Sequential redesign of a helical minibinder for the ATP synthase epsilon chain

The target was the ATP synthase epsilon chain, a subunit of the rotating stalk of the enzyme that makes ATP. Structures and binding effects alike were computed; nothing here was measured.

Target sequence: MARTPFQVEILSPEGEVFNDEVEMLSTRTAVGSIGVLANHQPLLALLEPAELRLYRSESDVLTFAQGEGYLQMSGNHALVLVDEVYERDQIDVGDLRERLRKVEERLSSAEDDSEEQRTAQREQRRFEAFIKMAEGPSGS

Starting design, a minibinder of 88 residues: SEEDLTEEERKKRKKEEIFLRYEFVKELAEELIEIIEEYQEEAIEFFAELLQAVSEAIKRNPRATFKEARELVDEGKREAREYLRERQ

A model of the two together, with the target as the first chain:
């Protein structure tokens, strides 16, 4: 059965990542996984690092590694604001492992309960999630 | 005149518009979510629509500046807090 399309915009600090119609968007929020269809009730949610999937049709699914951010939806338009995002097949695992190593060094020297510690922990979780998405044979 | 823009100039303006929305609409989203967490779910629909309206206002004004984006977001924050006060 065909689903009604709706517009999705994905923005990052680097620019526009996606701006087209989809039939469904799925991702993970701070309170759990969510699937969004056209005319979903208005929502505003905090995003956690996870797979973000855009279904342009049953057989046309784009998969992104999504970092922290926000999902807003009203009517036929969804806006996704993310700190970092990649198409799954464009993830550079070598770069992420080097960044992860550096963040772990920062954690080892960060004061307990500091803003530096919280920032580094957030980055560590994001990099670990992205690596898992890139290296997990879909058996993950 | 915006119809006289080259393709290069159009791309630059689009990038500037996207940057302003990412920076300032994200800031509004962060504040609205903090408010929602404090006051439960009653405000979610209103705040989602408010954030969309601010995002669209920046998007539809291709000459939006840092100052204008700041003003729109500050107004959005005030509207969100006024909405909650009226729910007391």
């Amino acid at each position: 059965m065909a689903r009604t399309p709706f517009q999705v915009e994905i923005l990052s600090p680097e620019g526009e990542v996606f701006n087209d119609e989809v039939e469904m968007l799925s991702t993970r929020t701070a309170v759990g996984s969510i699937g969004v269809l056209a005319n979903h009730q208005p929502l505003l949610a905090l995003l956690e690092p996870a797979e973000l999937r855009l279904y342009r049709s049953e057989s046309d699914v784009l998969t992104f590694a999504q970092g922290e951010g926000y999902l807003q939806m009203s009517g036929n338009h969804a806006l996704v604001l993310v700190d970092e995002v990649y198409e799954r097949d464009q993830i550079d695992v070598g770069d992420l492992r080097e960044r992860l190593r550096k963040v772990e060094e920062r954690l080892s020297s960060a004061e307990d309960d500091s803003e530096e510690q919280r920032t580094a922990q957030r980055e560590q979780r994001r990099f670990e999630a992205f690596i898992k998405m890139a290296e997990g044979p879909s058996g993950s | 005149s915006e119809e006289d823009l080259t393709e290069e100039e159009r791309k630059k303006r689009k990038k500037e518009e996207i940057f302003l929305r990412y920076e300032f609409v994200k800031e509004l989203a962060e504040e609205l979510i903090e408010i929602i967490e404090e006051y439960q779910e009653e405000a979610i629909e209103f705040f989602a629509e408010l954030l969309q309206a601010v995002s669209e206002a920046i998007k539809r004004n291709p000459r939006a500046t840092f100052k204008e984006a700041r003003e729109l977001v500050d107004e959005g924050k005030r509207e969100a807090r006024e909405y909650l006060r009226e729910r007391q």

The starting design folded in the model as three helices, with helices 1 and 2 against the target. Helix 1 crossed a mixed surface. Its Y22 lay on target S12, P13 and V82 and hydrogen-bonded to target D83, while R21 formed a salt bridge with target E9 and K14 one with target E16. Nearby, I18 covered target L11, G15 and E16, V25 met target L81, and K26, A29 and E30 lined target Y70. Further along, L32 and I33 reached target L44, I33 also touching A45, L46 and Y70. On helix 2, I44, E45 and A48 sat over target P42 and L43, the backbone of A48 hydrogen-bonded to target Q72, and the side chain of Q52 hydrogen-bonded to the backbone of target S74 and H77. K59, near the end of that helix, paired with target E9. Helix 3 made no steady contact. Each trial below was compared with the parent sequence, the best design at that point.

Trial 1. The edit was A29V/Q52K, one change on each binding helix. It is predicted to diminish binding greatly, and the parent sequence was kept. A29 had rested on target Y70, and Q52 had lain on target Q72 while bonding to the backbone of S74 and H77. The model did not settle on a placement for the variant, so its new contacts cannot be read. Lysine, longer and charged, may be a poor stand-in for glutamine's hydrogen bonds, though the two edits were not separated.

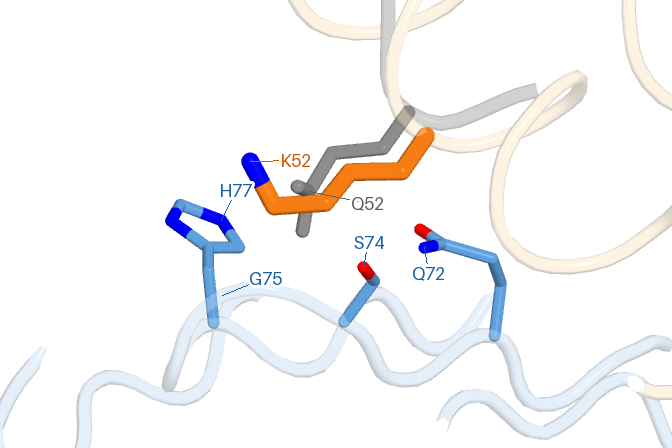
Close-up of Q52K near target Q72, S74, G75 and H77, with the old side chain gray, the new one orange and the target's residues blue. The close-ups each come from a single predicted structure, whose polar contacts are dashed; the discussion ignores those that don't recur across predictions.

Trial 2. The edit was L32A/E45P, on helices 1 and 2. Predicted binding was about unchanged, and the parent sequence stayed. A32 made only slight contact with target L44, where L32 had sat firmly, but the binder's L51 now reached L44, which may have compensated. P45 still covered target P42, as E45 had. K14 lost its salt bridge with target E16, and Q52 its packing on target Q72.

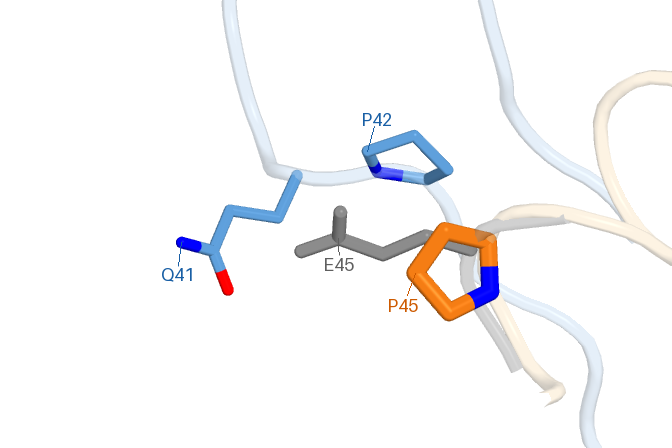
Close-up of E45P, with target Q41 and P42.

Trial 3. The edit was E49K/K59D/E79L, two changes on helix 2 and one on helix 3. By the model, this variant is much less likely to bind, and it was set aside. K59 had paired with target E9; D59 made no steady contact, and its negative charge matches that of E9, a likely reason for the loss. K49, like E49, only grazed target P42 and S74, and position 79 lay away from the target either way. F19 gained contact with target P13 and Y22 with target L11, while the salt bridge from K14 to target E16 disappeared.

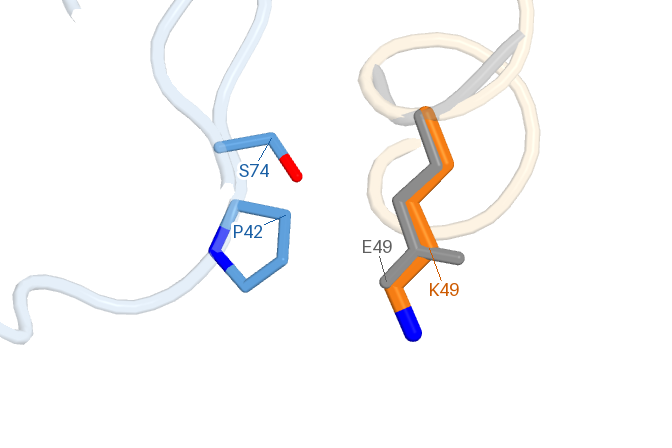
Close-up of E49K, with target P42 and S74.

Trial 4. The edit was K12E/I35L/R87N, with two changes on helix 1 and one on helix 3. Predicted binding was stronger, and all three changes were carried forward in a new parent sequence. None of these positions made steady contact with the target, before or after. The contacts therefore do not explain the gain, nor do they show which change mattered.

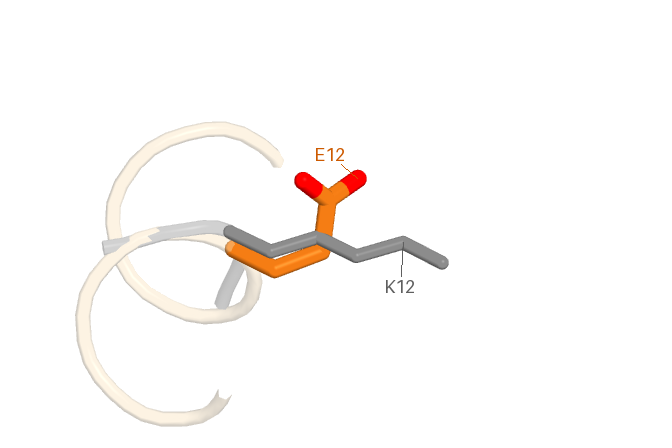
Close-up of K12E, with no target residue close enough to be drawn.

Trial 5. The edit was R21L/I36V/Q52E. Predicted binding was far weaker, so the parent sequence was retained. R21, on helix 1, had paired with target E9 and lain on L11; L21 touched target L81 instead and, being uncharged, could not replace the salt bridge, which may have contributed. E52, on helix 2, only skimmed target Q72 and S74 and lost glutamine's hydrogen bonds to the backbone of S74 and H77. V36 lost a faint touch on target L44. Contacts from I18 to target E16, Y22 to S12 and E30 to Y70 also went.

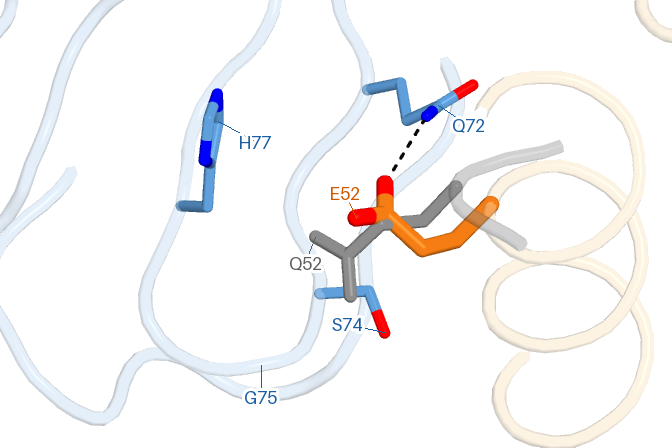
Close-up of Q52E, with target Q72, S74, G75 and H77.

Trial 6. The edit was Y22E/I33Y, both on helix 1. It is predicted to diminish binding severely, and neither change was kept. Y22 had covered target S12, P13 and V82 and hydrogen-bonded to D83, while I33 had lain on target L44, A45, L46 and Y70. No reliable placement emerged for the variant. Glutamate would bring a negative charge towards the acidic D83, which plausibly counted against it, but the effect of Y33 cannot be told apart.

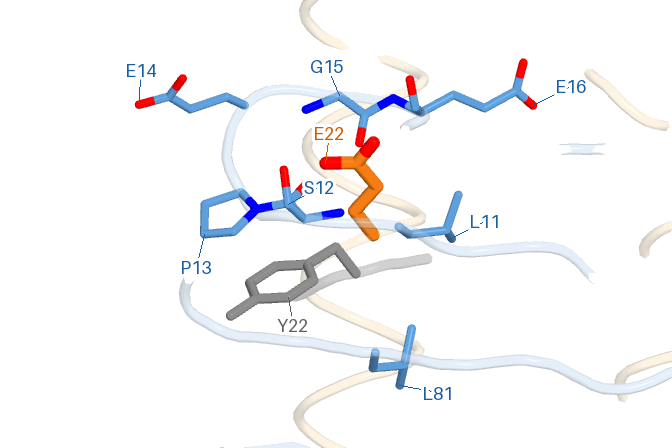
Close-up of Y22E laid onto the earlier design's pose, with target L11, S12, P13, E14, G15, E16 and L81.

Trial 7. The edit was V25S/I36L/E49K. The model saw essentially no difference in binding, and the parent sequence remained. S25, on helix 1, still rested on target L81, as V25 had; that kept contact may be why the smaller, more polar residue was tolerated. L36 brushed target L44 as lightly as I36, and K49, on helix 2, stayed at the margin of target P42 and S74. F19 gained contact with target P13, and Y22 with target L11.

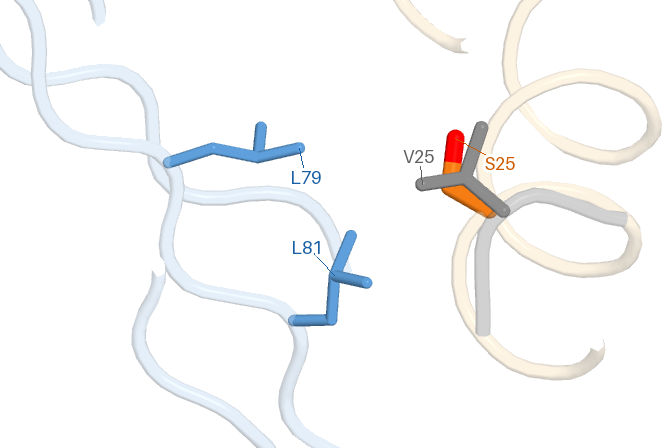
Close-up of V25S, with target L79 and L81.

Trial 8. The edit was K14L/Y22F/F47M. This variant is far less likely to bind, by the model, and the parent sequence was kept. F22 still covered target S12, P13 and V82 and added L11 and L81, but without tyrosine's hydroxyl it lost the hydrogen bond to D83, a probable part of the cost. L14 gave up the salt bridge with target E16. M47, on helix 2, touched target L44 as faintly as F47. Q52 also lost its packing on target Q72 and its bond to the backbone of H77.

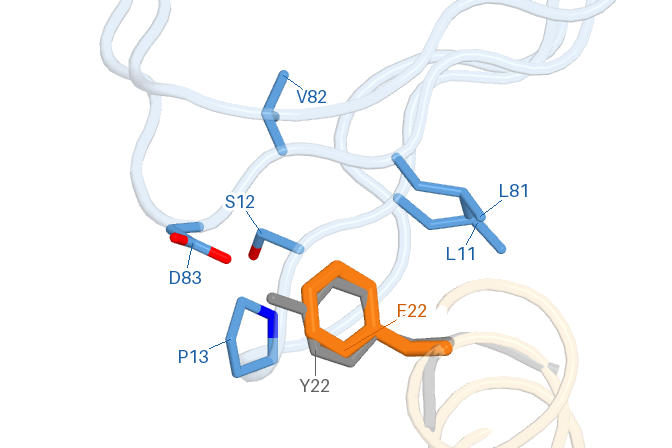
Close-up of Y22F, with target L11, S12, P13, L81, V82 and D83.

Trial 9. The edit was Y22H/A48N, one change on each binding helix. Predicted binding fell sharply, and the parent sequence stood. H22 kept to target S12 and P13, added L11 and L81, and exchanged the bond to D83 for one to the backbone of V82. A48 had lain on target P42 and L43; N48 left both, resting on Q72 and bonding to the backbone of M73. A polar side chain may suit that oily patch less well than alanine. L32 lost target L44, which L51 picked up, and Q52 lost its packing on, and bond to, target S74.

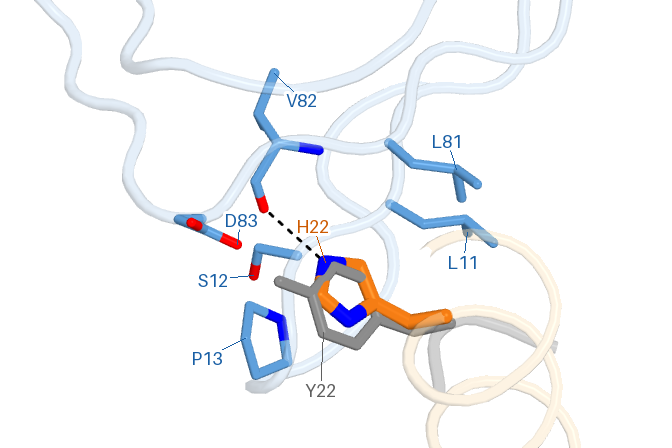
Close-up of Y22H, with target L11, S12, P13, L81, V82 and D83.

Trial 10. The edit was L32R/I33N/A48P. The model expects much weaker binding, and the parent sequence was not replaced. L32 and I33 had met target L44, with I33 also on A45, L46 and Y70, and A48 had covered target P42 and L43 while its backbone bonded to Q72. The variant's placement was too uncertain to show what replaced these contacts. Setting arginine's charge against the oily L44 is one likely fault, but three changes were made together.

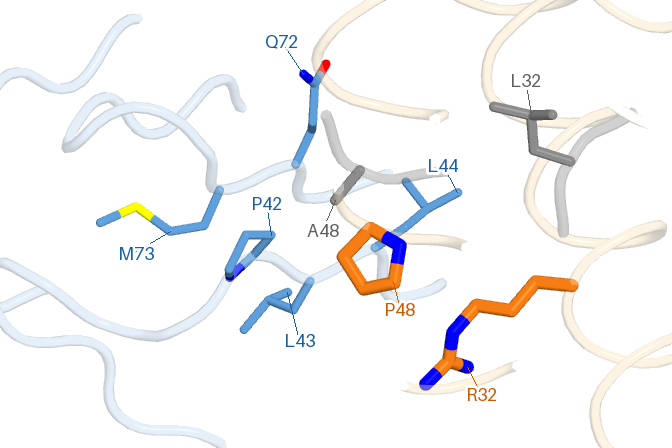
Close-up of A48P and L32R, with target P42, L43, L44, Q72 and M73.

Trial 11. The edit was V25A/E30R/E49K. Predicted binding was weaker, and the parent sequence was kept. The contacts hardly changed: A25 still met target L81, R30 still lay on target Y70, K49 still only grazed P42 and S74, and Y22 gained L11. The reversed charge at position 30 may be to blame, since a small residue at 25 and lysine at 49 had been tolerated together in trial 7, but no variant tested it alone.

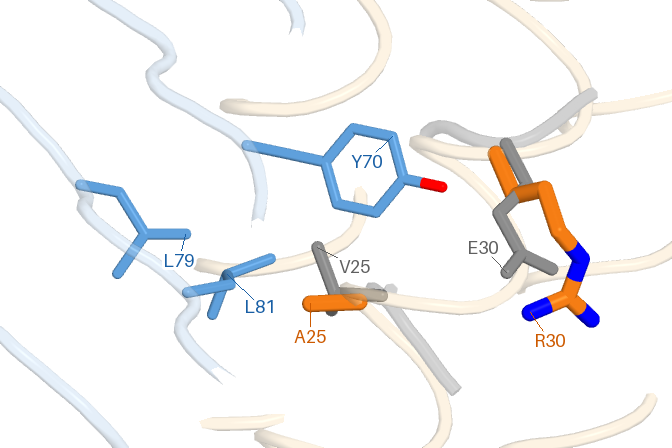
Close-up of V25A and E30R, with target Y70, L79 and L81.

Trial 12. The edit was I18F/E45D/E49R. It is predicted to diminish binding by a wide margin, and the parent sequence remained. F18 covered the same target residues as I18, namely L11, G15 and E16, and D45 still met target P42. R49 kept only a slight touch on target S74. E30 gained a hydrogen bond to target Y70, but I33 lost A45 and Q52 its bond to the backbone of H77. Phenylalanine's extra bulk may have fitted poorly, though the contacts do not settle it.

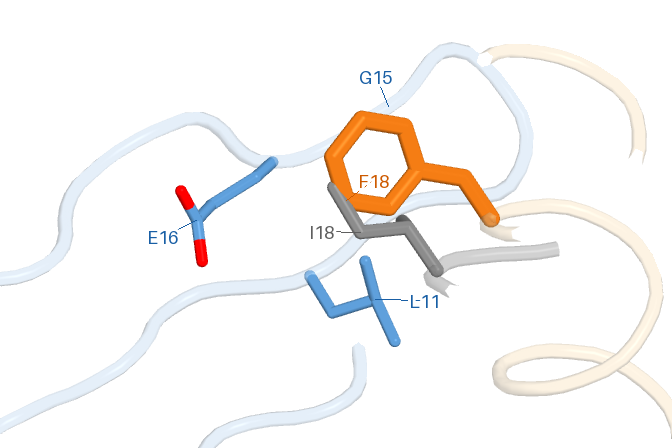
Close-up of I18F, with target L11, G15 and E16.

Trial 13. The edit was E49K/K59R, both on helix 2. Binding was predicted to be much the same, and the parent sequence was retained. R59 touched target E9 only lightly, where K59 had formed a salt bridge. Arginine keeps the positive charge opposite E9, which may be why the change was harmless. K49 lay more firmly on target P42 than E49 had.

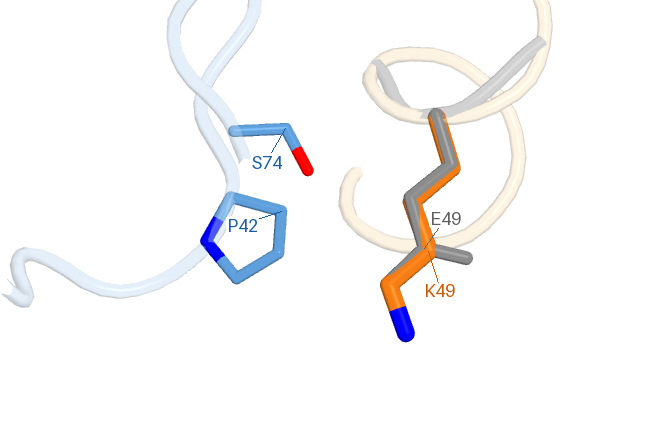
Close-up of E49K, with target P42 and S74.

Trial 14. The edit was I33E/E49Q. The model gave no meaningful change in binding, and the parent sequence stood. E33, on helix 1, kept contact with target L44, A45 and Y70 and lost only L46. Glutamate is long enough to cover much of the same surface, which may explain why its charge was tolerated. Q49, on helix 2, settled on target P42.

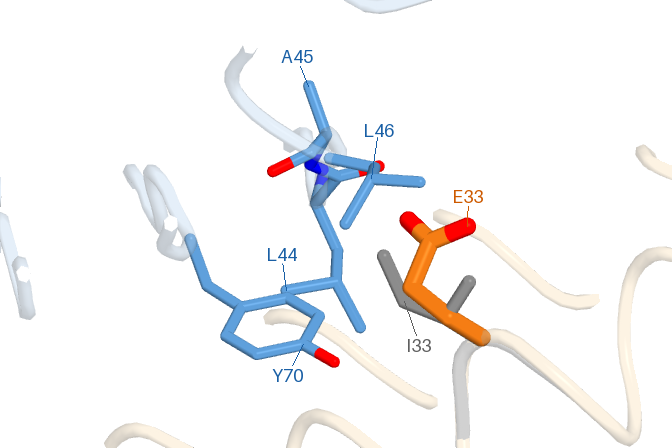
Close-up of I33E, with target L44, A45, L46 and Y70.

Trial 15. The edit was I18L/E49D. Predicted binding was weaker, and neither change was adopted. L18 stayed on target G15 and E16 but left L11, which Y22 took up. D49 formed a hydrogen bond to target S74, and F19 gained P13. With contacts both gained and lost, the reason remains unclear.

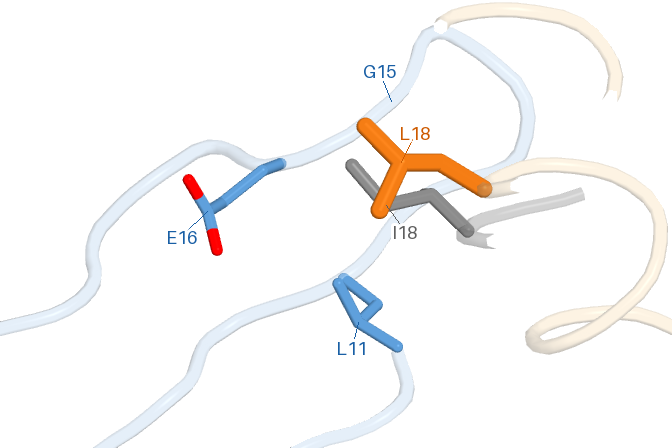
Close-up of I18L, with target L11, G15 and E16.

Trial 16. The edit was Y22I/A29W/A48T. By the model, this variant is much less likely to bind, and the parent sequence was kept. Y22 had bonded to target D83, A29 had rested on Y70, and A48 had sat over P42 and L43. How the variant would sit was left unresolved. Isoleucine has no polar group to bond with D83, which probably hurt, but the other two changes may have added to the loss.

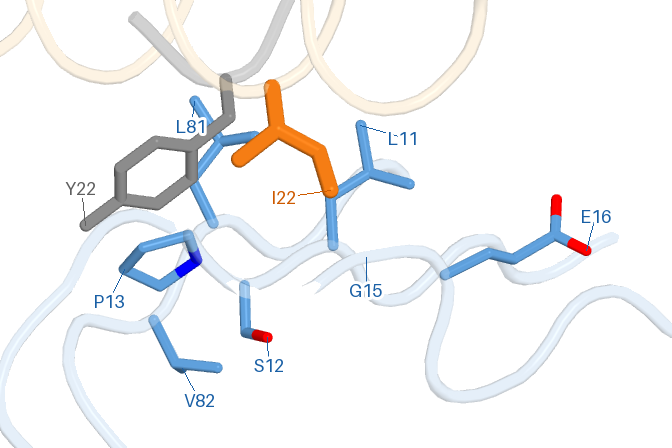
Close-up of Y22I laid onto the earlier design's pose, with target L11, S12, P13, G15, E16, L81 and V82.

Trial 17. The edit was E45D/Q52V, both on helix 2. Predicted binding was far weaker, and the parent sequence stayed in place. D45 still covered target P42. V52 only skimmed target Q72 and S74, and its side chain, with no polar group, could not replace glutamine's bonds to the backbone of S74 and H77, the likelier source of the loss. New contacts from E30 to target Y70 and from L51 to L44 did not make up for it.

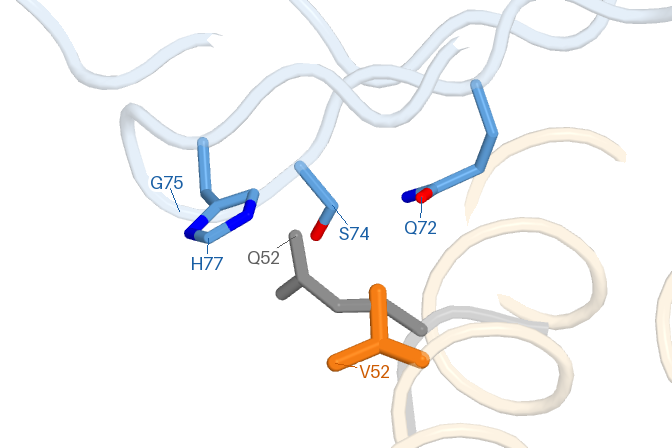
Close-up of Q52V, with target Q72, S74, G75 and H77.

Trial 18. The edit was I18Y/A48Y/E56W. It is predicted to diminish binding heavily, and the parent sequence was retained. I18 had lain on target L11, G15 and E16, A48 on P42 and L43, and E56 had sat near the like-charged E9. The variant could not be placed with any certainty. Tyrosine is much larger than alanine and may have crowded the surface at position 48, although no single change was isolated.

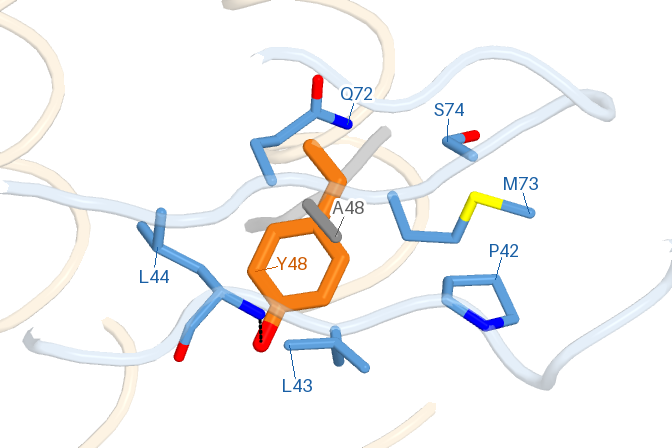
Close-up of A48Y, with target P42, L43, L44, Q72, M73 and S74.

Trial 19. The edit was Q40G/E49K, in the loop before helix 2 and on that helix. It is predicted to boost binding, and both changes entered the parent sequence. Position 40 made no steady contact before or after, and K49 only grazed target S74. F19 gained target P13 and Y22 gained L11, but both gains had also appeared in weaker variants. Glycine often suits loops, so a better-shaped turn is possible; the contacts do not prove it.

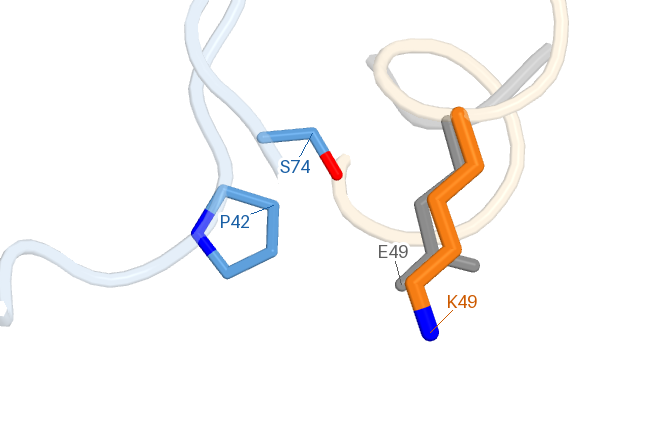
Close-up of E49K, with target P42 and S74.

The best design overall was the variant from trial 19, which carries K12E, I35L, Q40G, E49K and R87N. Its predicted binding is far stronger than that of the starting design.

Final design: SEEDLTEEERKERKKEEIFLRYEFVKELAEELIELIEEYGEEAIEFFAKLLQAVSEAIKRNPRATFKEARELVDEGKREAREYLRENQ

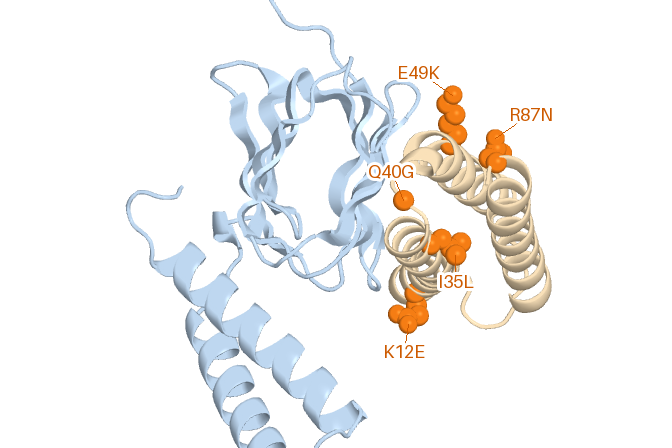
The whole final complex, with the target pale blue, the binder pale orange and the side chains that differ from the start shown as orange spheres.

Taken together, the predictions favor a binder that meets this target with two helices and keeps a few positions nearly fixed. The clearest is Y22, which joins an aromatic face over target L11, S12, P13, L81 and V82 to a hydrogen bond with D83. Glutamate, phenylalanine, histidine and isoleucine there all came with large predicted losses. Q52 is similar: its side chain bonds to the backbone of target S74 and H77, and lysine, glutamate and valine all fared badly. Position 48 favors small alanine against target P42 and L43, since asparagine, proline, threonine and tyrosine all accompanied large losses. Every one of these variants carried other edits, so the pattern is stronger than any single case.

Near target E9, a positive charge is favored at position 59, where arginine was tolerated but aspartate came with a large loss; R21 probably helps in the same way. Isoleucine is the safest choice at 18, and alanine at 29, though the evidence there is thinner. Other contacts look more forgiving. Alanine at 32, serine at 25, glutamate at 33 and proline at 45 each appeared in variants with unchanged predicted binding, and the salt bridge from K14 to target E16 could vanish without a predicted cost.

What the predictions advise against is negative charge facing target E9 or D83, bulk at position 48, and the loss of the hydrogen bonds made by Y22 and Q52. Lysine at 49 is acceptable, but its results followed its companions. Both predicted improvements included changes away from the target, so residues outside the interface also deserve attention, even when contacts cannot say why they help.